Scientist: The target is an NADH dehydrogenase from unclassified Candidatus Gracilibacteria, possibly just one domain. Its sequence is MQKIIKVCTGKRCSEKFSGYIIKRLEADKKFYHYDENIKIEPSACMGRCENGPNVNFDDEVIGQQNPIKSSEILRKKIEEWKKSN

The binder is a nanobody, numbered sequentially along its chain, and starts as QVQLVESGGGLVQAGGSLRLSCAASGRDVDDYQYGWFRQAPGKERDIVAAISSSGRSTYYADSVKGRFTISRDNAKNTVYLQMNSLKPEDTAVYYCNALRLYSDDQEPIISWGQGTQVTVSS

Predicted structure:
Amino acid sequence: MQKIIKVCTGKRCSEKFSGYIIKRLEADKKFYHYDENIKIEPSACMGRCENGPNVNFDDEVIGQQNPIKSSEILRKKIEEWKKSN
Amino acid sequence: QVQLVESGGGLVQAGGSLRLSCAASGRDVDDYQYGWFRQAPGKERDIVAAISSSGRSTYYADSVKGRFTISRDNAKNTVYLQMNSLKPEDTAVYYCNALRLYSDDQEPIISWGQGTQVTVSS
Repeated sequence: MQKIIKVCTGKRCSEKFSGYIIKRLEADKKFYHYDENIKIEPSACMGRCENGPNVNFDDEVIGQQNPIKSSEILRKKIEEWKKSN
Repeated sequence: QVQLVESGGGLVQAGGSLRLSCAASGRDVDDYQYGWFRQAPGKERDIVAAISSSGRSTYYADSVKGRFTISRDNAKNTVYLQMNSLKPEDTAVYYCNALRLYSDDQEPIISWGQGTQVTVSS
């Protein structure tokens, strides 16, 4: 089952470099050989833009993200998801 | 699309300073956010610093905070990376990147420069 990661691309989140978060996560999913299991999508504002950039890691929205923080979370999520399957 | 030309790289002694420049040309250059990335031999290309399209927001990797400063001059369509207190581990090819988002469901538009070598000797 494919996991959906949504990265807020609303104006405020984009101003804080959510586009670079998307780029980093696209590279990470290929690096971890999990490319077909994850879809990364831009998303409209998630309602907490002052605490952005916001990223929804399938079932968990986490704020104040940057490319490095999001990459570490994705690594941990991939480890968890591989164990659940 | 935008075209990016980096300059300002070179050889410098540890503790020294360099200023990198990234000249942007093309359509809608003011609408892009810009970043500096670097790639050391045998390593992945990693983000170093970024500046928003408005210039109001910046990001720095922890390894360069307090030493590097990103800035932009919209009148000249140029982005700068001031690098102070340089260390041998800063040795890398430095790349300028431009990124733009048009809408909620579009992939980012990304352009890369060709890179400029920075070598920090001890």

Where does it sit?

Colleague: On a largely helical surface around the target's Tyr20, with Phe17 in an adjacent loop. All structures and outcomes here are computed predictions, untested by experiment.

Scientist: Is complex formation favoured or disfavoured by A50W, I51M and Y59L together, in CDR2?

Colleague: Disfavoured, in the prediction. Originally, Ala50 lies against the target's Phe17 and Tyr20, Ile51 grazes Phe17, and Tyr59 meets Phe17 and Asn66. The variant cannot be placed reliably. Tryptophan may be too bulky, but no replacement is isolated. The starting design remains the reference, our best so far.

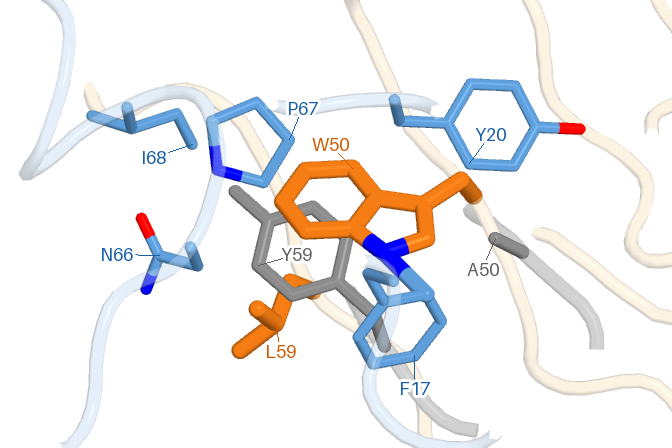
A50W and Y59L near the target's Phe17, Tyr20 and Asn66, with old side chains gray, new ones orange and target residues blue. Each close-up shows one of several predicted models, with close polar atoms joined by dashes; the text follows the consensus of the predictions, so the two can differ.

Scientist: What does Y59F alone do to affinity?

Colleague: Predicted affinity increases greatly. Phe59 keeps tyrosine's contacts with the target's Phe17 and Asn66 and adds Pro67 and Ile68. Without the hydroxyl, the ring presumably settles more easily against these nonpolar side chains. This becomes the reference.

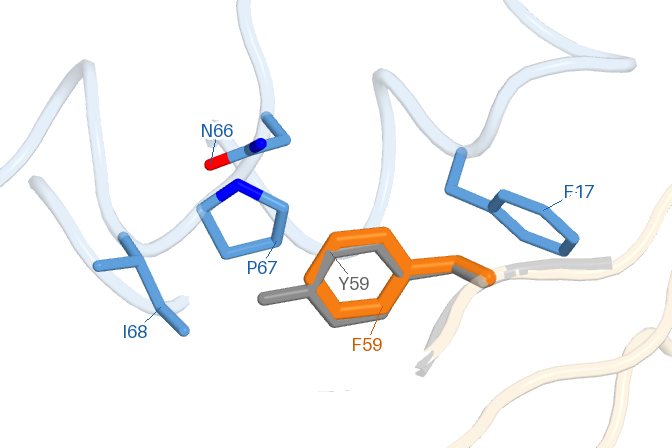
Y59F with the target's Phe17, Asn66, Pro67 and Ile68.

Scientist: Does D105S, in CDR3, impair binding?

Colleague: No, predicted binding is left intact. Asp105 only brushes the target's Pro42, whereas serine rests against it and hydrogen-bonds to Thr9. Those contacts bring no evident benefit, so the reference keeps aspartate.

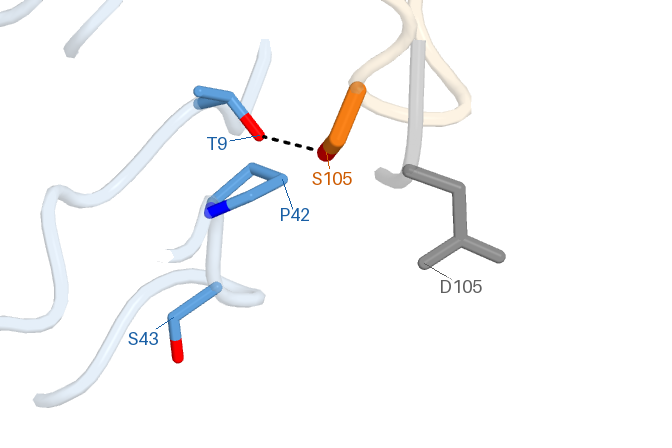
D105S with the target's Thr9, Pro42 and Ser43.

Scientist: I'm considering ordering S52K, in CDR2. Does it bind better or worse than the reference?

Colleague: Far worse, by prediction. Ser52 hydrogen-bonds to the target's Glu15 and touches Phe17, while the lysine variant has no dependable placement. Lysine could in principle pair with glutamate, but it is probably too long for this spot. Serine stays.

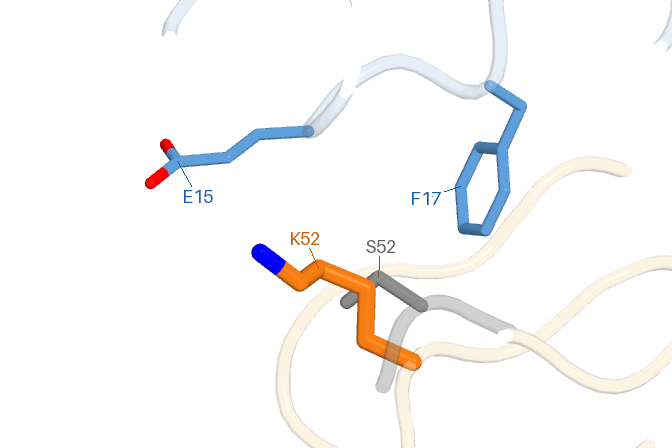
S52K with the target's Glu15 and Phe17.

Scientist: Do L99Q, L101Y and D105N, all in CDR3, favour or disfavour the complex?

Colleague: They strongly disfavour it in the model. Gln99 keeps leucine's contacts with the target's Gly19 and Tyr20, adding a hydrogen bond to the Gly19 backbone. Tyr101 still meets Thr9 and Gly19, and Asn105 remains peripheral. The binder's Gln33 gains contact with Tyr20 but loses its hydrogen bond to the Ser14 backbone. That loss, or burying polar groups where leucines sit, may be costly. None is kept.

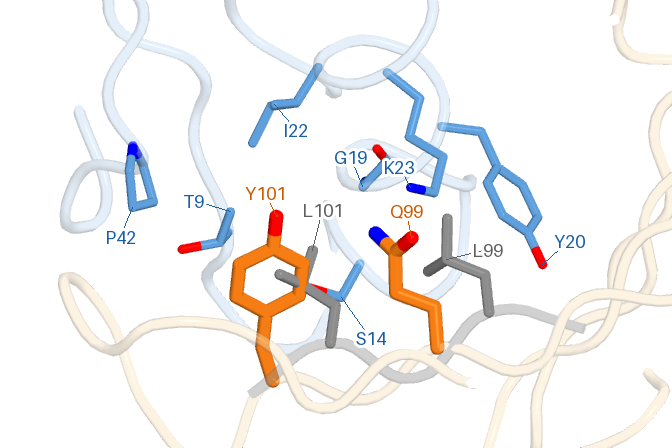
L99Q and L101Y with target residues including Thr9, Gly19 and Tyr20.

Scientist: How do S57Y in CDR2 and D104E and Q106G in CDR3 affect affinity?

Colleague: Computed affinity increases. Tyr57 gives up serine's hydrogen bond to the target's Glu15 but lies along Glu15, Lys16 and Phe17. The binder's Ser52 and Ser54 also lose their bonds to Glu15. Position 104 goes from faint contact to nothing persistent, and 106 still skims Pro42. The broad aromatic surface plausibly outweighs the lost bonds, though its share isn't isolated. All three enter the reference.

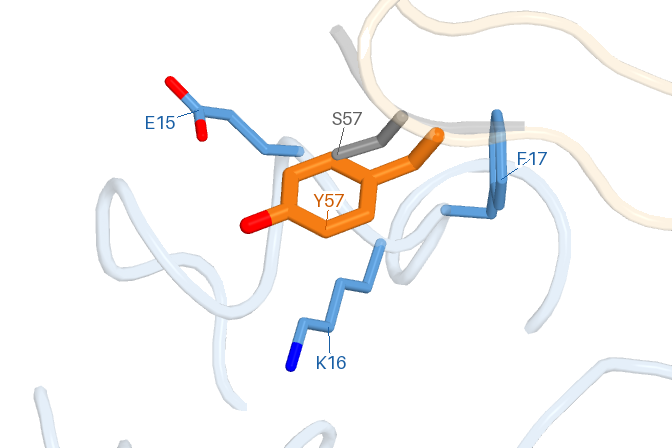
S57Y with the target's Glu15, Lys16 and Phe17.

Scientist: Is binding impaired by I51V, F59Y and L99M?

Colleague: Yes, predicted binding is severely impaired. Val51 and Met99 touch what their predecessors do, but Tyr59 loses the target's Ile68. Elsewhere, the binder's Gln33 loses its bond to Ser14, Asn97 its backbone bond to Tyr20, and Glu44 its contact with Phe31. The restored hydroxyl is a likely contributor, given Y59F alone. The reference stands.

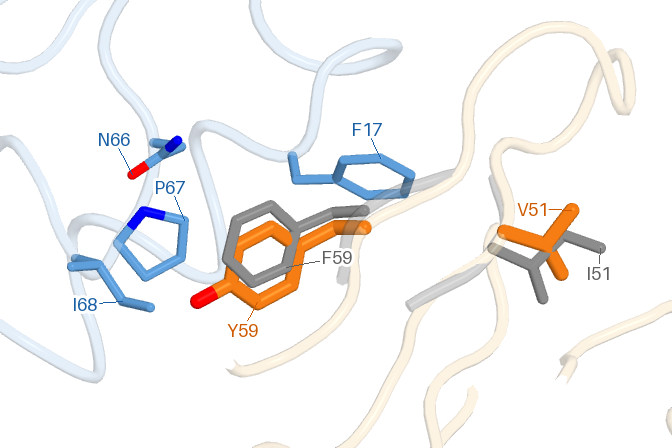
F59Y and I51V with the target's Phe17, Asn66, Pro67 and Ile68.

Scientist: Would D105S bind better or worse on the current reference?

Colleague: Neither, it's predicted to be about the same. Aspartate grazes the target's Pro42, and serine holds no lasting contact here, so little seems to be at stake. We keep Asp105.

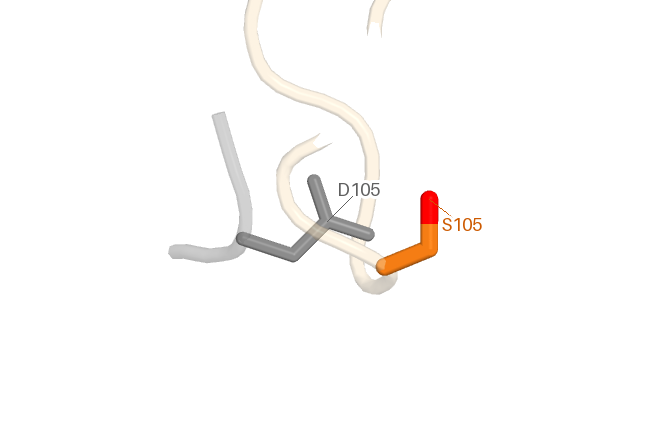
D105S, with the old binder laid onto the new pose and no target residue close enough to draw.

Scientist: Is complex formation favoured by Y34M in CDR1 with A98F and L101F in CDR3?

Colleague: Modelled formation is essentially unaffected. Positions 34 and 98 hardly reach the target's Tyr20, before or after. Phe101 adds Ser14 and Gly19 to leucine's contact with Thr9. The binder's Pro108 gains Gly19, and its Glu107 reaches Pro42 but nears the target's like-charged Glu26, while Asn97 loses its backbone bond to Tyr20. Gains and losses may cancel, and the reference is unchanged.

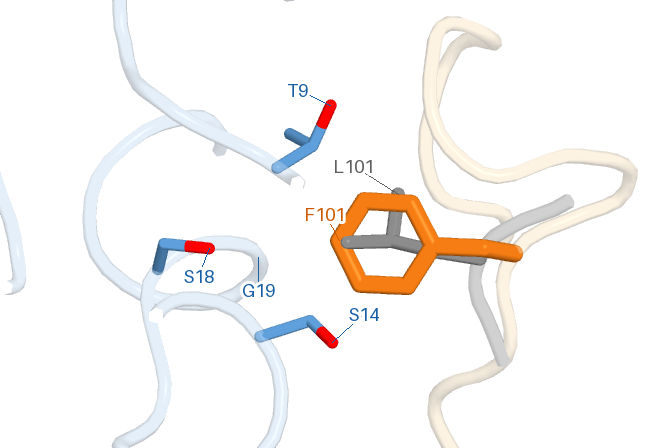
L101F with the target's Thr9, Ser14, Ser18 and Gly19.

Scientist: What is the effect of R56H, in CDR2, on affinity?

Colleague: Nothing discernible is predicted. Arg56 only skims the target's Glu15, and histidine makes no consistent contact. The opposite charges apparently contribute little. Arginine stays.

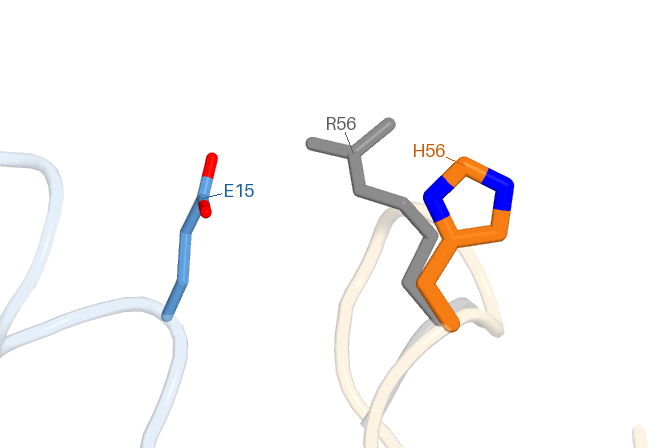
R56H with the target's Glu15.

Scientist: Does P108V, in CDR3, impair binding?

Colleague: No, it improves predicted binding. Pro108 has no stable contact in the reference, whereas valine nestles against Ile22 and Lys23 on the target's helix. The binder's Ile47 also gains Ile68, and Ser103 meets Thr9 with a backbone hydrogen bond, although Asn97 loses its backbone bond to Tyr20. Valine's branched, nonpolar side chain probably suits this surface, and removing proline may let the loop adjust. This is the new reference.

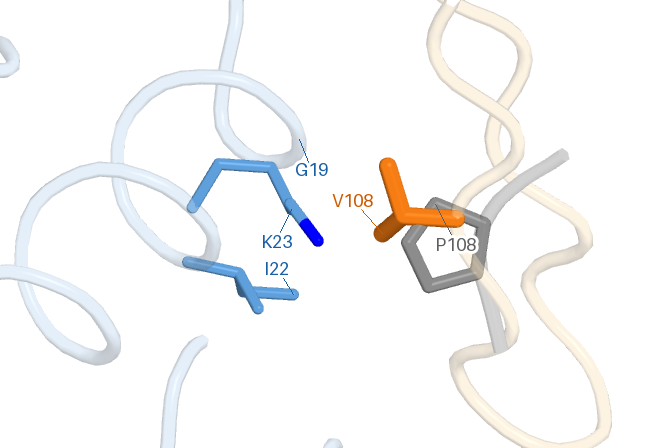
P108V with the target's Gly19, Ile22 and Lys23.

Scientist: Should I expect better or worse binding from S103P, in the same loop?

Colleague: About the same, by prediction. Proline keeps serine's contact and backbone hydrogen bond with the target's Thr9, suggesting the hydroxyl is dispensable. The reference retains serine.

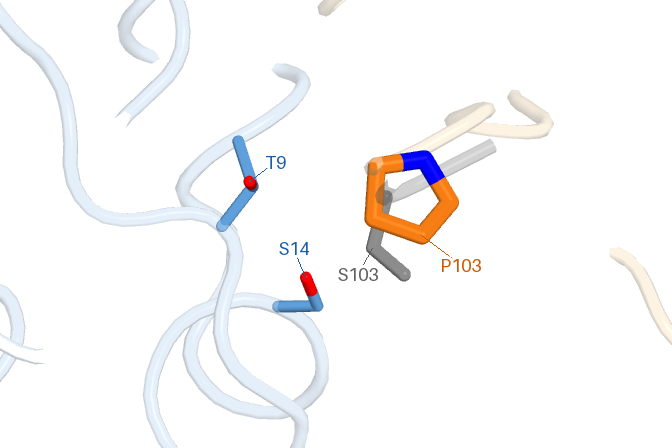
S103P with the target's Thr9 and Ser14.

Scientist: With Val108 in place, does D105S favour or disfavour the complex?

Colleague: Neither, in the model. Aspartate and serine both just brush the target's Pro42, again suggesting a peripheral position. It isn't carried forward.

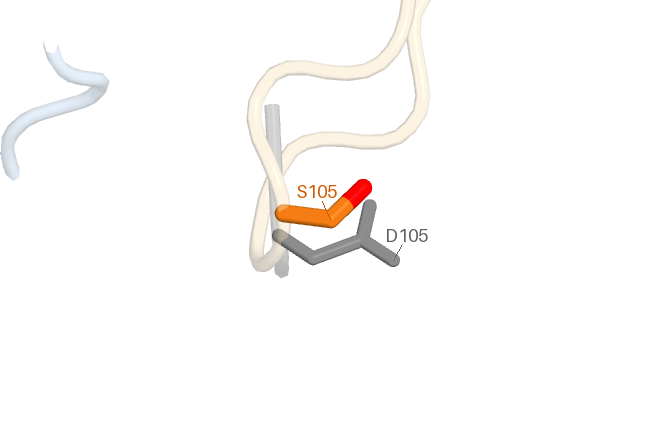
D105S, with no target residue near enough to be drawn.

Scientist: How does affinity respond to Y57N, F59Y and D105T?

Colleague: Predicted affinity decreases. Asn57 keeps the target's Glu15 and Phe17 but loses Lys16. Tyr59 and the binder's Ile47 both lose Ile68, while Thr105 remains marginal. Reduced coverage around CDR2 is the likely cause, though the replacements can't be separated. The reference holds.

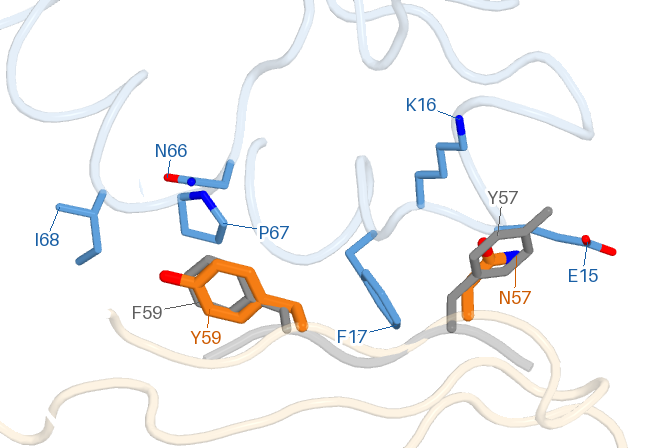
Y57N and F59Y with target residues including Lys16, Phe17 and Ile68.

Scientist: Do S103P, E107R and I110D, all in CDR3, impair binding?

Colleague: No, they improve it in the prediction. Ile110 simply leans on the target's Lys23, whereas aspartate forms a salt bridge with it. Pro103 preserves the Thr9 contacts, and position 107 has no steady partner either way. The binder's Asn97 regains its backbone bond to Tyr20, Leu99 takes up contact with Lys23 as Val108 loses it, and Leu101 trades Ser14 for Ser18. Since S103P alone is neutral, the salt bridge is a plausible explanation, but E107R may contribute. All three join the reference.

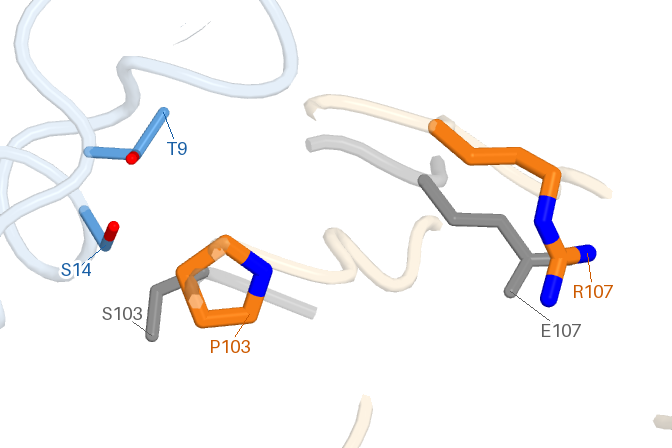
S103P and E107R with the target's Thr9 and Ser14.

Scientist: If I order Q33R, in CDR1, should it bind better or worse?

Colleague: Worse; predicted binding drops. Gln33 hydrogen-bonds to the backbone of the target's Ser14 and Glu15 and rests on Phe17. Arginine keeps Ser14 and Phe17 but loses the Glu15 bond, so the shorter amide seems to fit this backbone better. Glutamine stays.

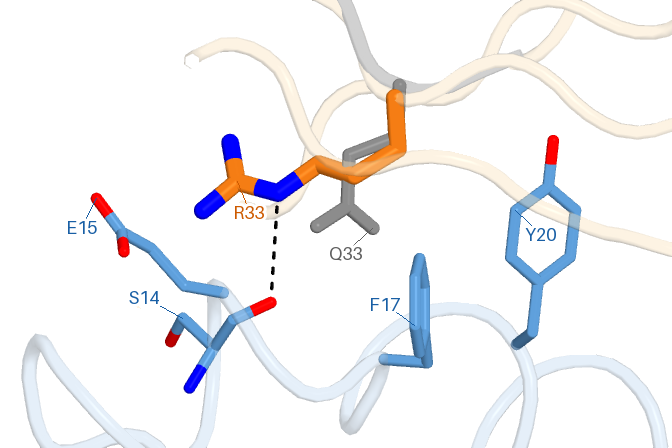
Q33R with the target's Ser14, Glu15, Phe17 and Tyr20.

Scientist: Which design is best overall?

Colleague: The one carrying S57Y, Y59F, S103P, D104E, Q106G, E107R, P108V and I110D. It is predicted to bind far better than the start, with a confidently modelled interface. Its sequence is QVQLVESGGGLVQAGGSLRLSCAASGRDVDDYQYGWFRQAPGKERDIVAAISSSGRYTFYADSVKGRFTISRDNAKNTVYLQMNSLKPEDTAVYYCNALRLYPEDGRVIDSWGQGTQVTVSS

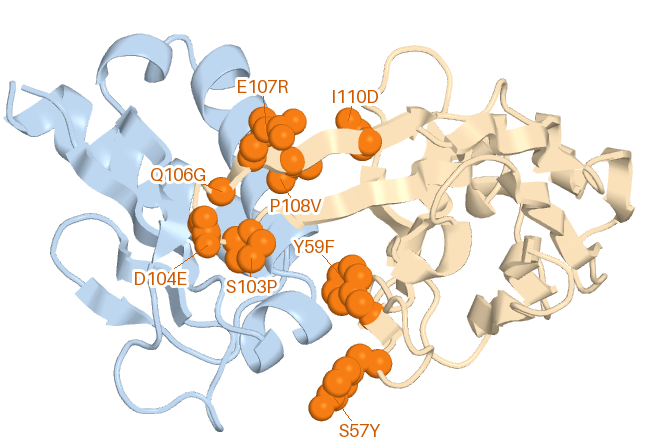
The final complex, with the target pale blue, the binder pale orange and side chains that differ from the start as orange spheres.

Scientist: So what does this target want from a binder?

Colleague: The predictions favour close cover of its Phe17 and Tyr20. The binder's Phe37, Ile47, Ala50 and Leu99 surround Tyr20, with hydrogen bonds from Gly35 and Asn97. Around Phe17, they favour glutamine at 33, small residues at 50 and 52, probably tyrosine at 57, and most clearly phenylalanine at 59, reaching Pro67 and Ile68. Valine suits 108, beside the target's Ile22, and the binder's Asp110 and Asp46 pair with Lys23 and Arg24.

They argue against lysine at 52, arginine at 33 and a hydroxyl on the ring at 59. Bulk at 50 and replacing Leu99 are suspect, though seen only in combinations. The single replacements at 56, 103 and 105 change little, and an added hydrogen bond alone doesn't guarantee better predicted binding.